A helical minibinder against a glyoxalase family protein

The target was a glyoxalase family protein from Lactobacillaceae, represented by a sequence that may be a single domain.

Target sequence: MLIIDCVVKDAIKVYQTYATVFETRLIESSKNLPNLSFNEVIFEIEDMQFHLFDANPQMGWQVPDPNAVQSMWFNIVVNDAHALFERAISAGFEVVVPLMKDEELGIWNSVVKDPFNYSWVIEQNIHEVDFSTRRQILNKRIQKLK

Starting minibinder, 67 residues: MDEKIEFIIKKLKVLEKYADAYLESYEEQKEEYGDDIDEDELAEYFQESFLKLAEYLYNKVVKKLNE

Co-folded model of the target and the binder:
């Protein structure tokens, strides 16, 4: 089993936000336990397990740097991208790429950034586009950039 | 203030944030591609997405008003 660990400022608050946006299944939370020196929450989205835990400078656990180039993001594929987009924006996510239809790639697609500086691609399939065709489309778009 | 009014305002702000993001995306594409952008196509996609979002938000507002 693969678990995704996310360092956050307040794991209880972050989970509460995610629970209004995503369909989550709570596994463990420190919310109702004696508060030691940090909080943590373990939950699932779409059978993917997430572990949120508070930043700790002594352990070298730091929240995302908002000014750093990010090489990773979460890509969530859903049946209703507009519903997820609305919940995300209502919860304070920032729009990076507006939700729009991409007919060549056969998807609805958006990029949003949550208030904790993690990025999410929201995607909904409209029709299949094979891998070779997708690569050609993306390559043409890359060659058009100045 | 009134909980129902605050809810409605929050949902309207979702549409505002979407429109602002669309305008920013349009300006970036215009800067990169100039007059070669297909403005009719972009307007069609914006209209389709905006109307879907507005309908979704309308349904949420109606549910809230009936509580």
């Amino acid at each position: 089993m693969l678990i995704i660990d996310c360092v956050v400022k307040d794991a209880i608050k972050v989970y509460q936000t995610y629970a209004t946006v995503f369909e989550t299944r709570l596994i463990e939370s420190s919310k109702n336990l004696p508060n030691l020196s940090f909080n943590e929450v373990i939950f699932e989205i779409e059978d993917m397990q997430f572990h949120l835990f508070d930043a700790n400078p002594q352990m070298g656990w730091q929240v995302p740097d908002p000014n750093a180039v990010q090489s990773m993001w979460f890509n969530i594929v859903v049946n209703d991208a507009h519903a997820l987009f609305e919940r995300a924006i209502s919860a304070g996510f920032e729009v990076v790429v507006p939700l729009m239809k991409d007919e060549e790639l056969g998807i609805w697609n958006s990029v949003v950034k949550d208030p904790f500086n993690y990025s999410w691609v929201i995607e909904q399939n409209i029709h299949e586009v094979d891998f070779s065709t997708r690569r050609q489309i993306l390559n043409k778009r890359i060659q058009k950039l100045k | 203030m009134d909980e129902k009014i605050e809810f409605i305002i929050k949902k309207l702000k979702v549409l505002e944030k979407y429109a602002d993001a669309y305008l920013e995306s349009y300006e970036e594409q215009k800067e990169e591609y100039g007059d070669d952008i297909d403005e009719d196509e972009l307007a069609e996609y914006f209209q389709e997405s905006f109307l879907k979002l507005a309908e979704y938000l309308y349904n949420k507002v109606v549910k809230k008003l009936n509580e």

The site on the target included a helical face bearing H82, A83, F85, E86, I89 and S90. Next to it lay a largely hydrophobic stretch of strand and loop, with V95, P98, L99, M100, K101 and W108. K144, L145 and K146 formed an outlying part at the C-terminus. The binder met this surface with two helices. Throughout, residues numbered up to 67 are the binder's, and those from 80 upward are the target's.

All structures and effects described here come from a prediction model, and real binding may differ. Each variant was built from and compared with the best design so far, called the reference.

1. The first variant combined A21V and Y22F and ranked lower than the starting design. On the binder's first helix, A21 had rested against the target's V95, and Y22 against M100. The variant could not be placed with confidence. A branched valine may have crowded a close contact, or the tyrosine hydroxyl may have mattered, but the two effects could not be separated. The reference was kept.

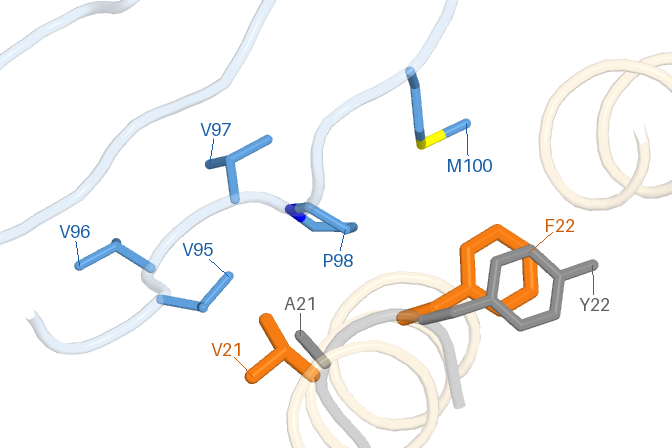
A21V and Y22F near the target's V95, P98 and M100, with old side chains in gray, new ones in orange and target residues in blue. Here and below, any dashes link polar atoms that lie close in one sampled model; the text follows the consensus of the predictions, so the two can differ.

2. Y33F left predicted affinity about the same. Without its hydroxyl, this first-helix ring lay against the target's L145 instead of K144. One nonpolar contact apparently stood in for another, and the substitution was not adopted.

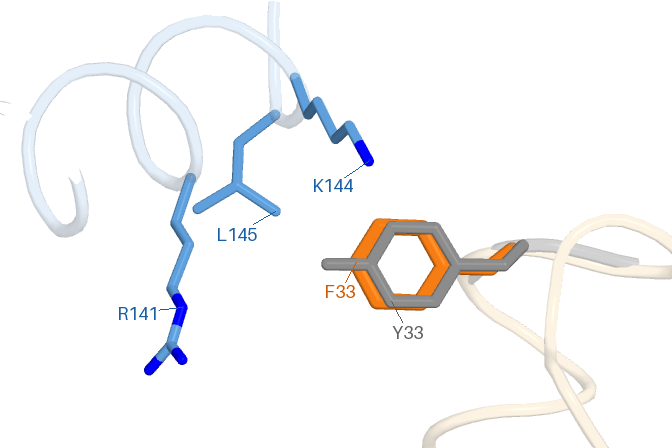
Y33F beside the target's R141, K144 and L145.

3. Together, Y22H and L53Q were predicted to diminish binding. Y22 had touched the target's M100, while L53 on the second helix had leaned on F85. No reliable pose emerged. Both substitutions put more polar groups where hydrophobic surfaces had met, which may have made burial more costly. Neither was retained.

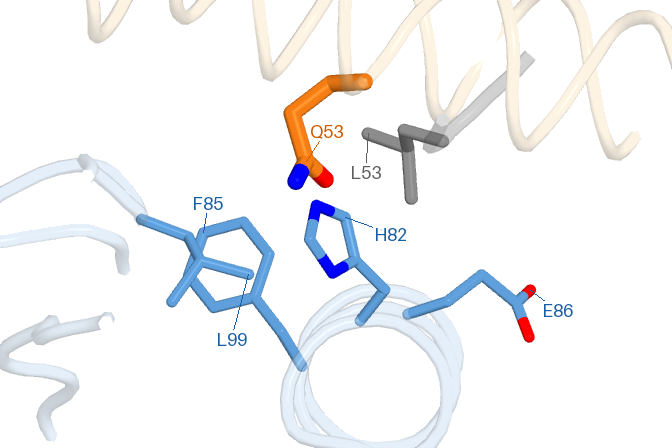
L53Q among the target's H82, F85, E86 and L99.

4. With Y18W and L57W, predicted affinity fell sharply. In the reference, Y18 nestled among the target's F85, P98 and L99 and hydrogen-bonded to the L99 backbone, while L57 lay against E86. Tryptophan is larger than either residue and lacks tyrosine's hydroxyl, so crowding or a lost bond could explain the result. The model found no dependable arrangement for the complex, and the pair was dropped.

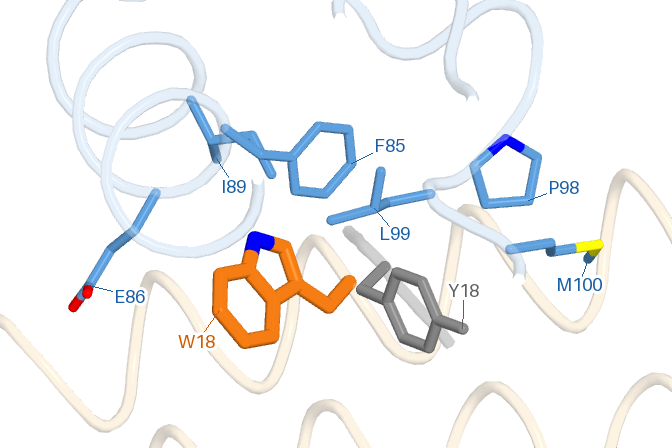
Y18W with the target's F85, I89, P98 and L99.

5. The single substitution E32K was predicted to boost binding. Late in the first helix, E32 had made a backbone hydrogen bond to the target's K146. K32 bonded to that residue from backbone to backbone and also packed against L145. Lysine's long hydrocarbon stem probably offered the leucine a better surface than glutamate had. This variant became the reference.

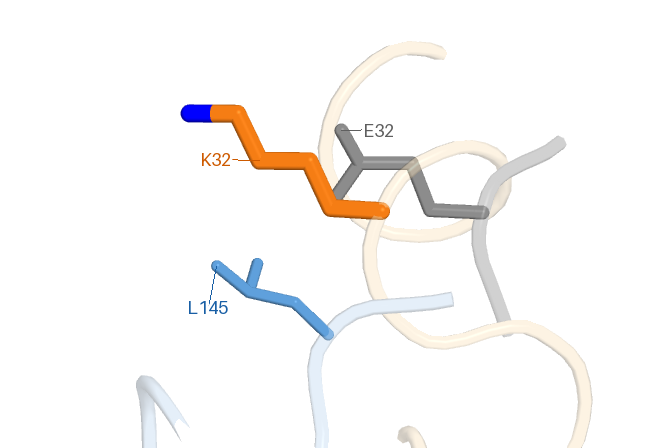
E32K next to the target's L145.

6. A variant carrying K10Q and K32I was expected to be a weaker binder. K10, on the first helix, had touched the target's S90 and hydrogen-bonded to its backbone, whereas Q10 held no lasting contact. I32 only grazed L145, and the bond to K146 was gone. Y22 gained contact with P98, but the shorter replacements seemed to lack the lysines' reach. Both lysines stayed.

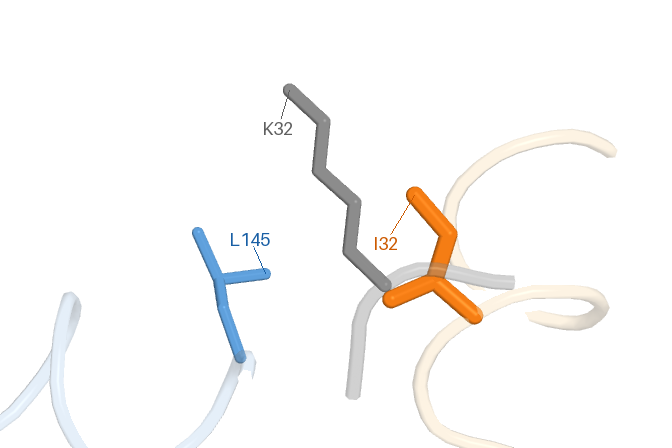
K32I alongside the target's L145.

7. Y22L, S49N and Y56F together ranked level with the reference. L22 reached the target's P98 as well as M100. On the second helix, S49 had touched W108 and hydrogen-bonded to H82 and the L99 backbone; N49 instead packed against M100 and bonded to the K101 backbone. F56 kept the tyrosine's contacts with A83 and E86. Elsewhere, V14 lost contact with E86, and E48 with W108. Gains and losses may have cancelled, and the reference was unchanged.

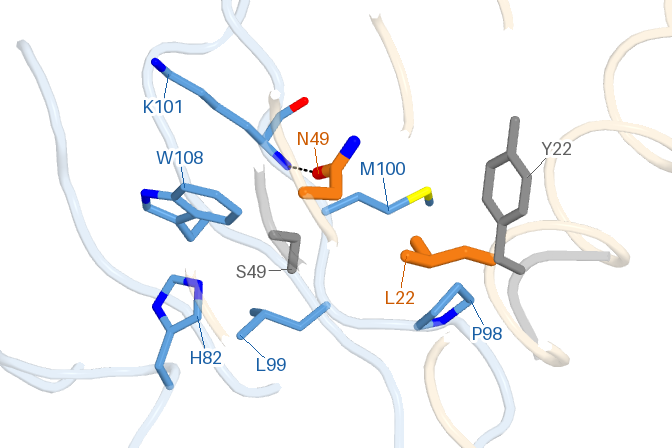
S49N and Y22L around the target's H82, P98, L99, M100, K101 and W108.

8. When K11M was paired with S49N, predicted affinity rose. On the first helix, M11 still lay against the target's E86 but gave up the lysine's salt bridge to it and hydrogen bond to S90. N49 again engaged M100 and the K101 backbone. Y45 also bonded to that backbone, F46 met M100, and Y56 reached H82, while Y22 left M100 and E48 lost its salt bridge to K101 and its contact with W108.

Exposed salt bridges often contribute little, so the new packing and backbone bonds plausibly outweighed them. Neither substitution could be credited alone, and both entered the reference.

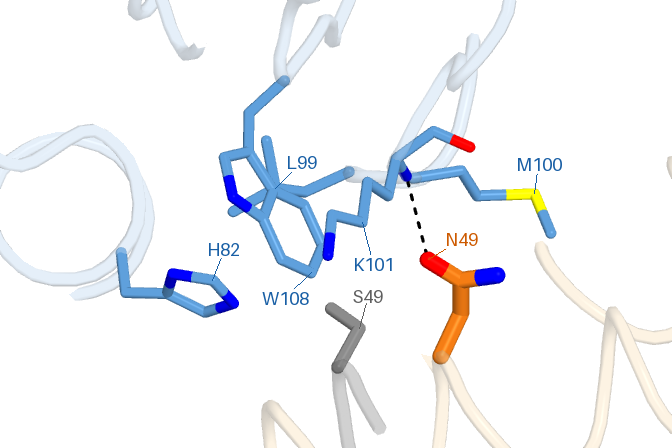
S49N amid the target's H82, L99, M100, K101 and W108.

9. Combining Y22L with L53F made no appreciable difference to predicted binding. Y22 by then only brushed the target's P98, whereas L22 packed against both P98 and M100. F53 touched H82 and F85, as the leucine had, and contact with E86 was gained by Y56 and lost by V14. The fuller packing at position 22 brought no net advantage, so the reference remained.

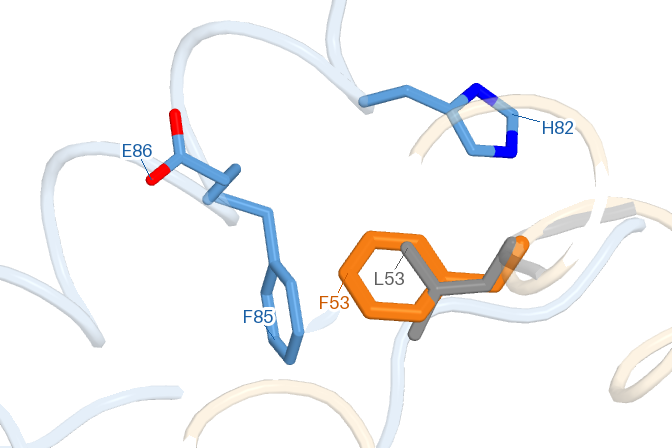
L53F facing the target's H82, F85 and E86.

10. On its own, L53F ranked lower. The ring kept the target's F85 but lost H82, and both V14 and L57 came away from E86, although Y56 gained contact with it. Phenylalanine probably fitted this space less well than leucine. Comparison with the previous variant suggested that Y22L had offset the cost there. L53 was retained.

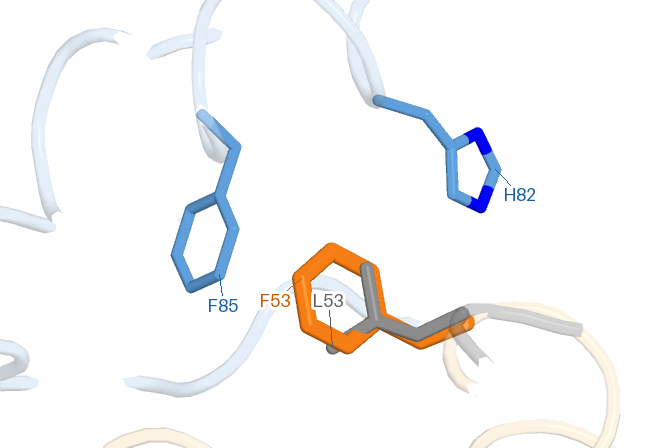
L53F against the target's H82 and F85.

11. N49I with K52L was expected to be a much weaker binder. N49 had packed against the target's M100 and bonded to the K101 backbone, and K52, one helical turn further on, had rested on W108. The variant's placement was uncertain. Isoleucine has no side-chain group for hydrogen bonding, and leucine may have suited the contact with W108 less well than a long, polar-tipped chain. Both were discarded.

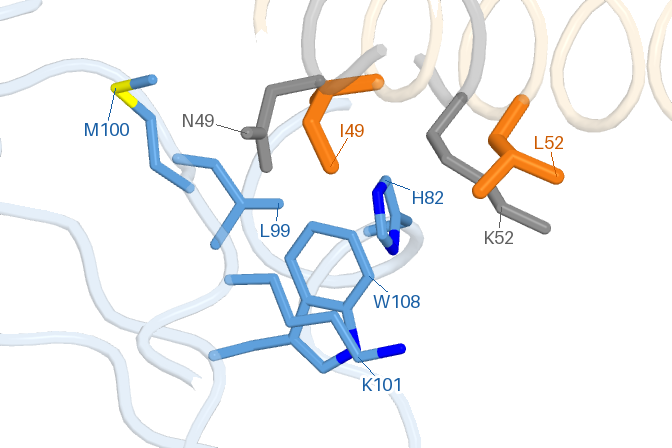
N49I and K52L, laid onto the earlier design's pose, near the target's H82, M100, K101 and W108.

12. Predicted affinity fell steeply with E31D and F46M. E31, on the first helix, had made only marginal contact with the target's K146, while F46 on the second had covered M100. No trustworthy pose was obtained. Losing a broad aromatic surface may have hurt, as may aspartate's poor tendency to form helices. The reference stood.

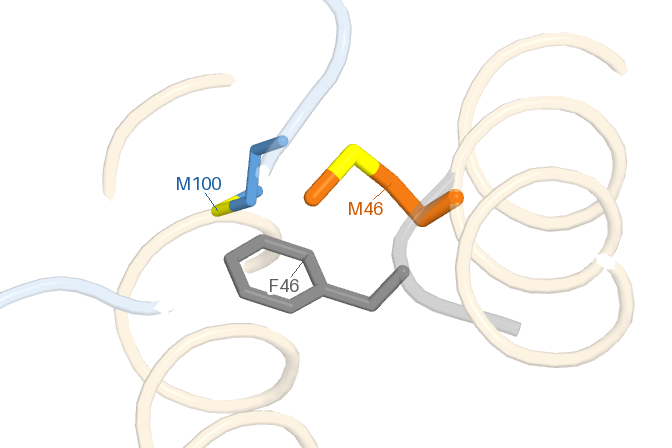
F46M beside the target's M100.

13. The combination of Y22L and K52E was predicted to boost binding. L22 once more spanned the target's P98 and M100, where tyrosine had merely skimmed P98. E52 lay against W108 just as lysine had, so the contacts did not explain any benefit from reversing the charge. A more favorable charge near the target's K101 was possible, but K52E was never tested alone. Both substitutions were carried forward.

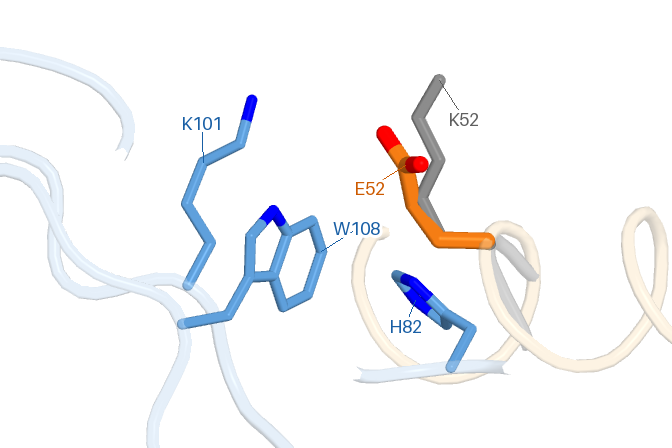
K52E with the target's H82, K101 and W108.

14. A variant with L22Y and N49D ranked far lower and was set aside. The reversion removed the leucine that had bridged the target's P98 and M100, and the complex could not be modelled confidently. Tyrosine had been tolerated in earlier references, so suspicion fell mainly on D49. Aspartate resembles asparagine in shape, but it cannot donate a side-chain hydrogen bond to the K101 backbone and would bring a charge against M100.

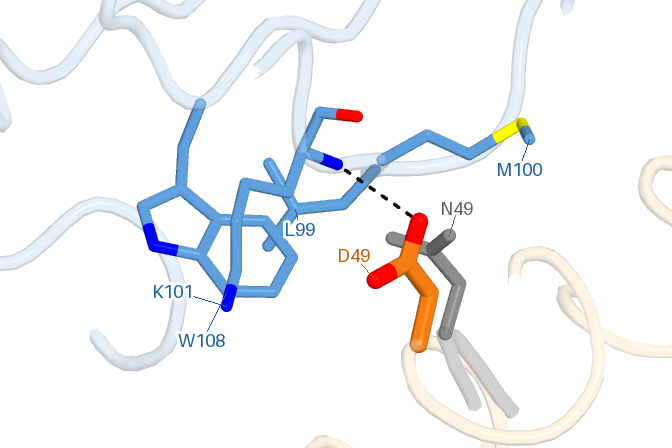
N49D near the target's L99, M100, K101 and W108.

15. Y18H and Y56H together were predicted to diminish binding. H18 still touched the target's F85, P98 and L99 but lost the hydrogen bond to the L99 backbone, probably because histidine is shorter. H56 kept the contacts with H82 and A83. Although E52 gained H82, V14 parted from S90, F46 from M100, and Y45 lost its bond to K101. The smaller rings appeared to seat the binder less well, and both tyrosines were kept.

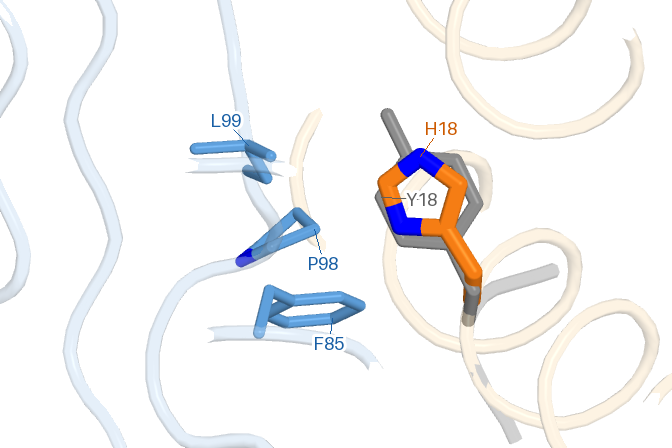
Y18H among the target's F85, P98 and L99.

16. The variant with Y33D and K60P was expected to be a far weaker binder. Y33 had packed against the target's K144 and L145, and K60 on the second helix had formed a salt bridge with E86. The model gave no convincing pose. Aspartate removed the ring that even phenylalanine had supplied, while proline removed the positive charge and probably disturbed the helix. Neither was adopted.

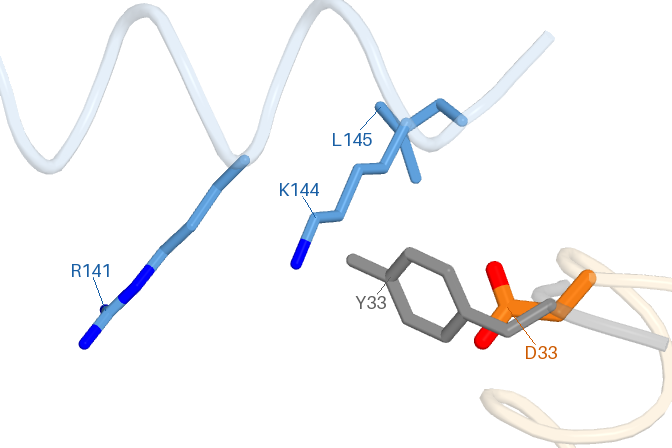
Y33D, laid onto the earlier design's pose, beside the target's R141, K144 and L145.

17. With L22M, D36E and F46Y, predicted affinity rose. M22 preserved the packing against the target's P98 and M100, and Y46 stayed on M100. In the loop between the helices, D36 had made no persistent contact, and the longer E36 just reached K144. A21 lost a contact with P98. These small differences did not clearly explain the gain or single out one substitution. All three were kept.

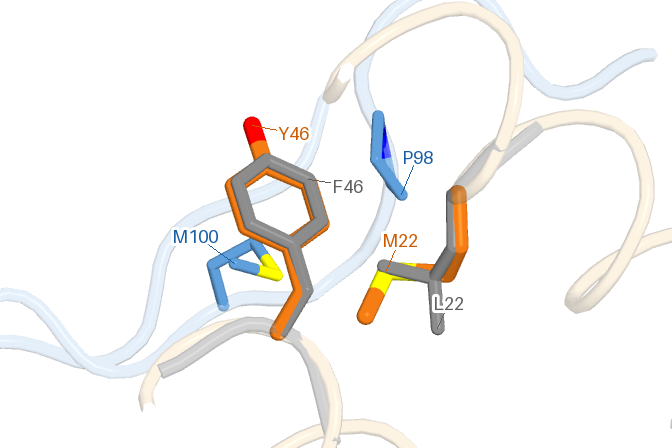
L22M and F46Y around the target's P98 and M100.

This last variant was the best overall. It ranked far higher than the starting design and had a confidently predicted interface. It differed from the start by K11M, Y22M, E32K, D36E, F46Y, S49N and K52E.

Final sequence: MDEKIEFIIKMLKVLEKYADAMLESYEEQKEKYGDEIDEDELAEYYQENFLELAEYLYNKVVKKLNE

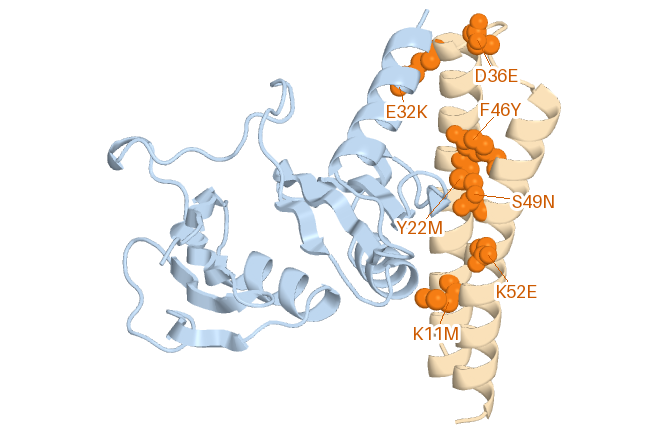
The final complex, with the target in pale blue, the binder in pale orange and side chains that differ from the start as orange spheres.

For this target, the predictions favored nonpolar packing around F85, P98 and M100, secured by hydrogen bonds to the target's backbone. Tyrosine at binder position 18 and asparagine at 49 supplied such bonds, to L99 and K101, with Y45 adding another to K101. Leucine or methionine at 22 and an aromatic ring at 46 covered M100, and leucine at 53 suited H82 and F85. Along the target's helix, the best design used K10, M11, V14, K17, Y56, L57 and a salt bridge from K60 to E86, while E52 lay against W108. At the C-terminus, the predictions favored lysine at 32 and accepted either tyrosine or phenylalanine at 33.

The predictions argued against phenylalanine at 53. They also disfavored variants that replaced Y18, put isoleucine or aspartate at 49, made the hydrophobic contacts more polar, shortened K10 and K32, or introduced proline into the second helix. Those warnings came from combined substitutions, so the share belonging to each position remained uncertain.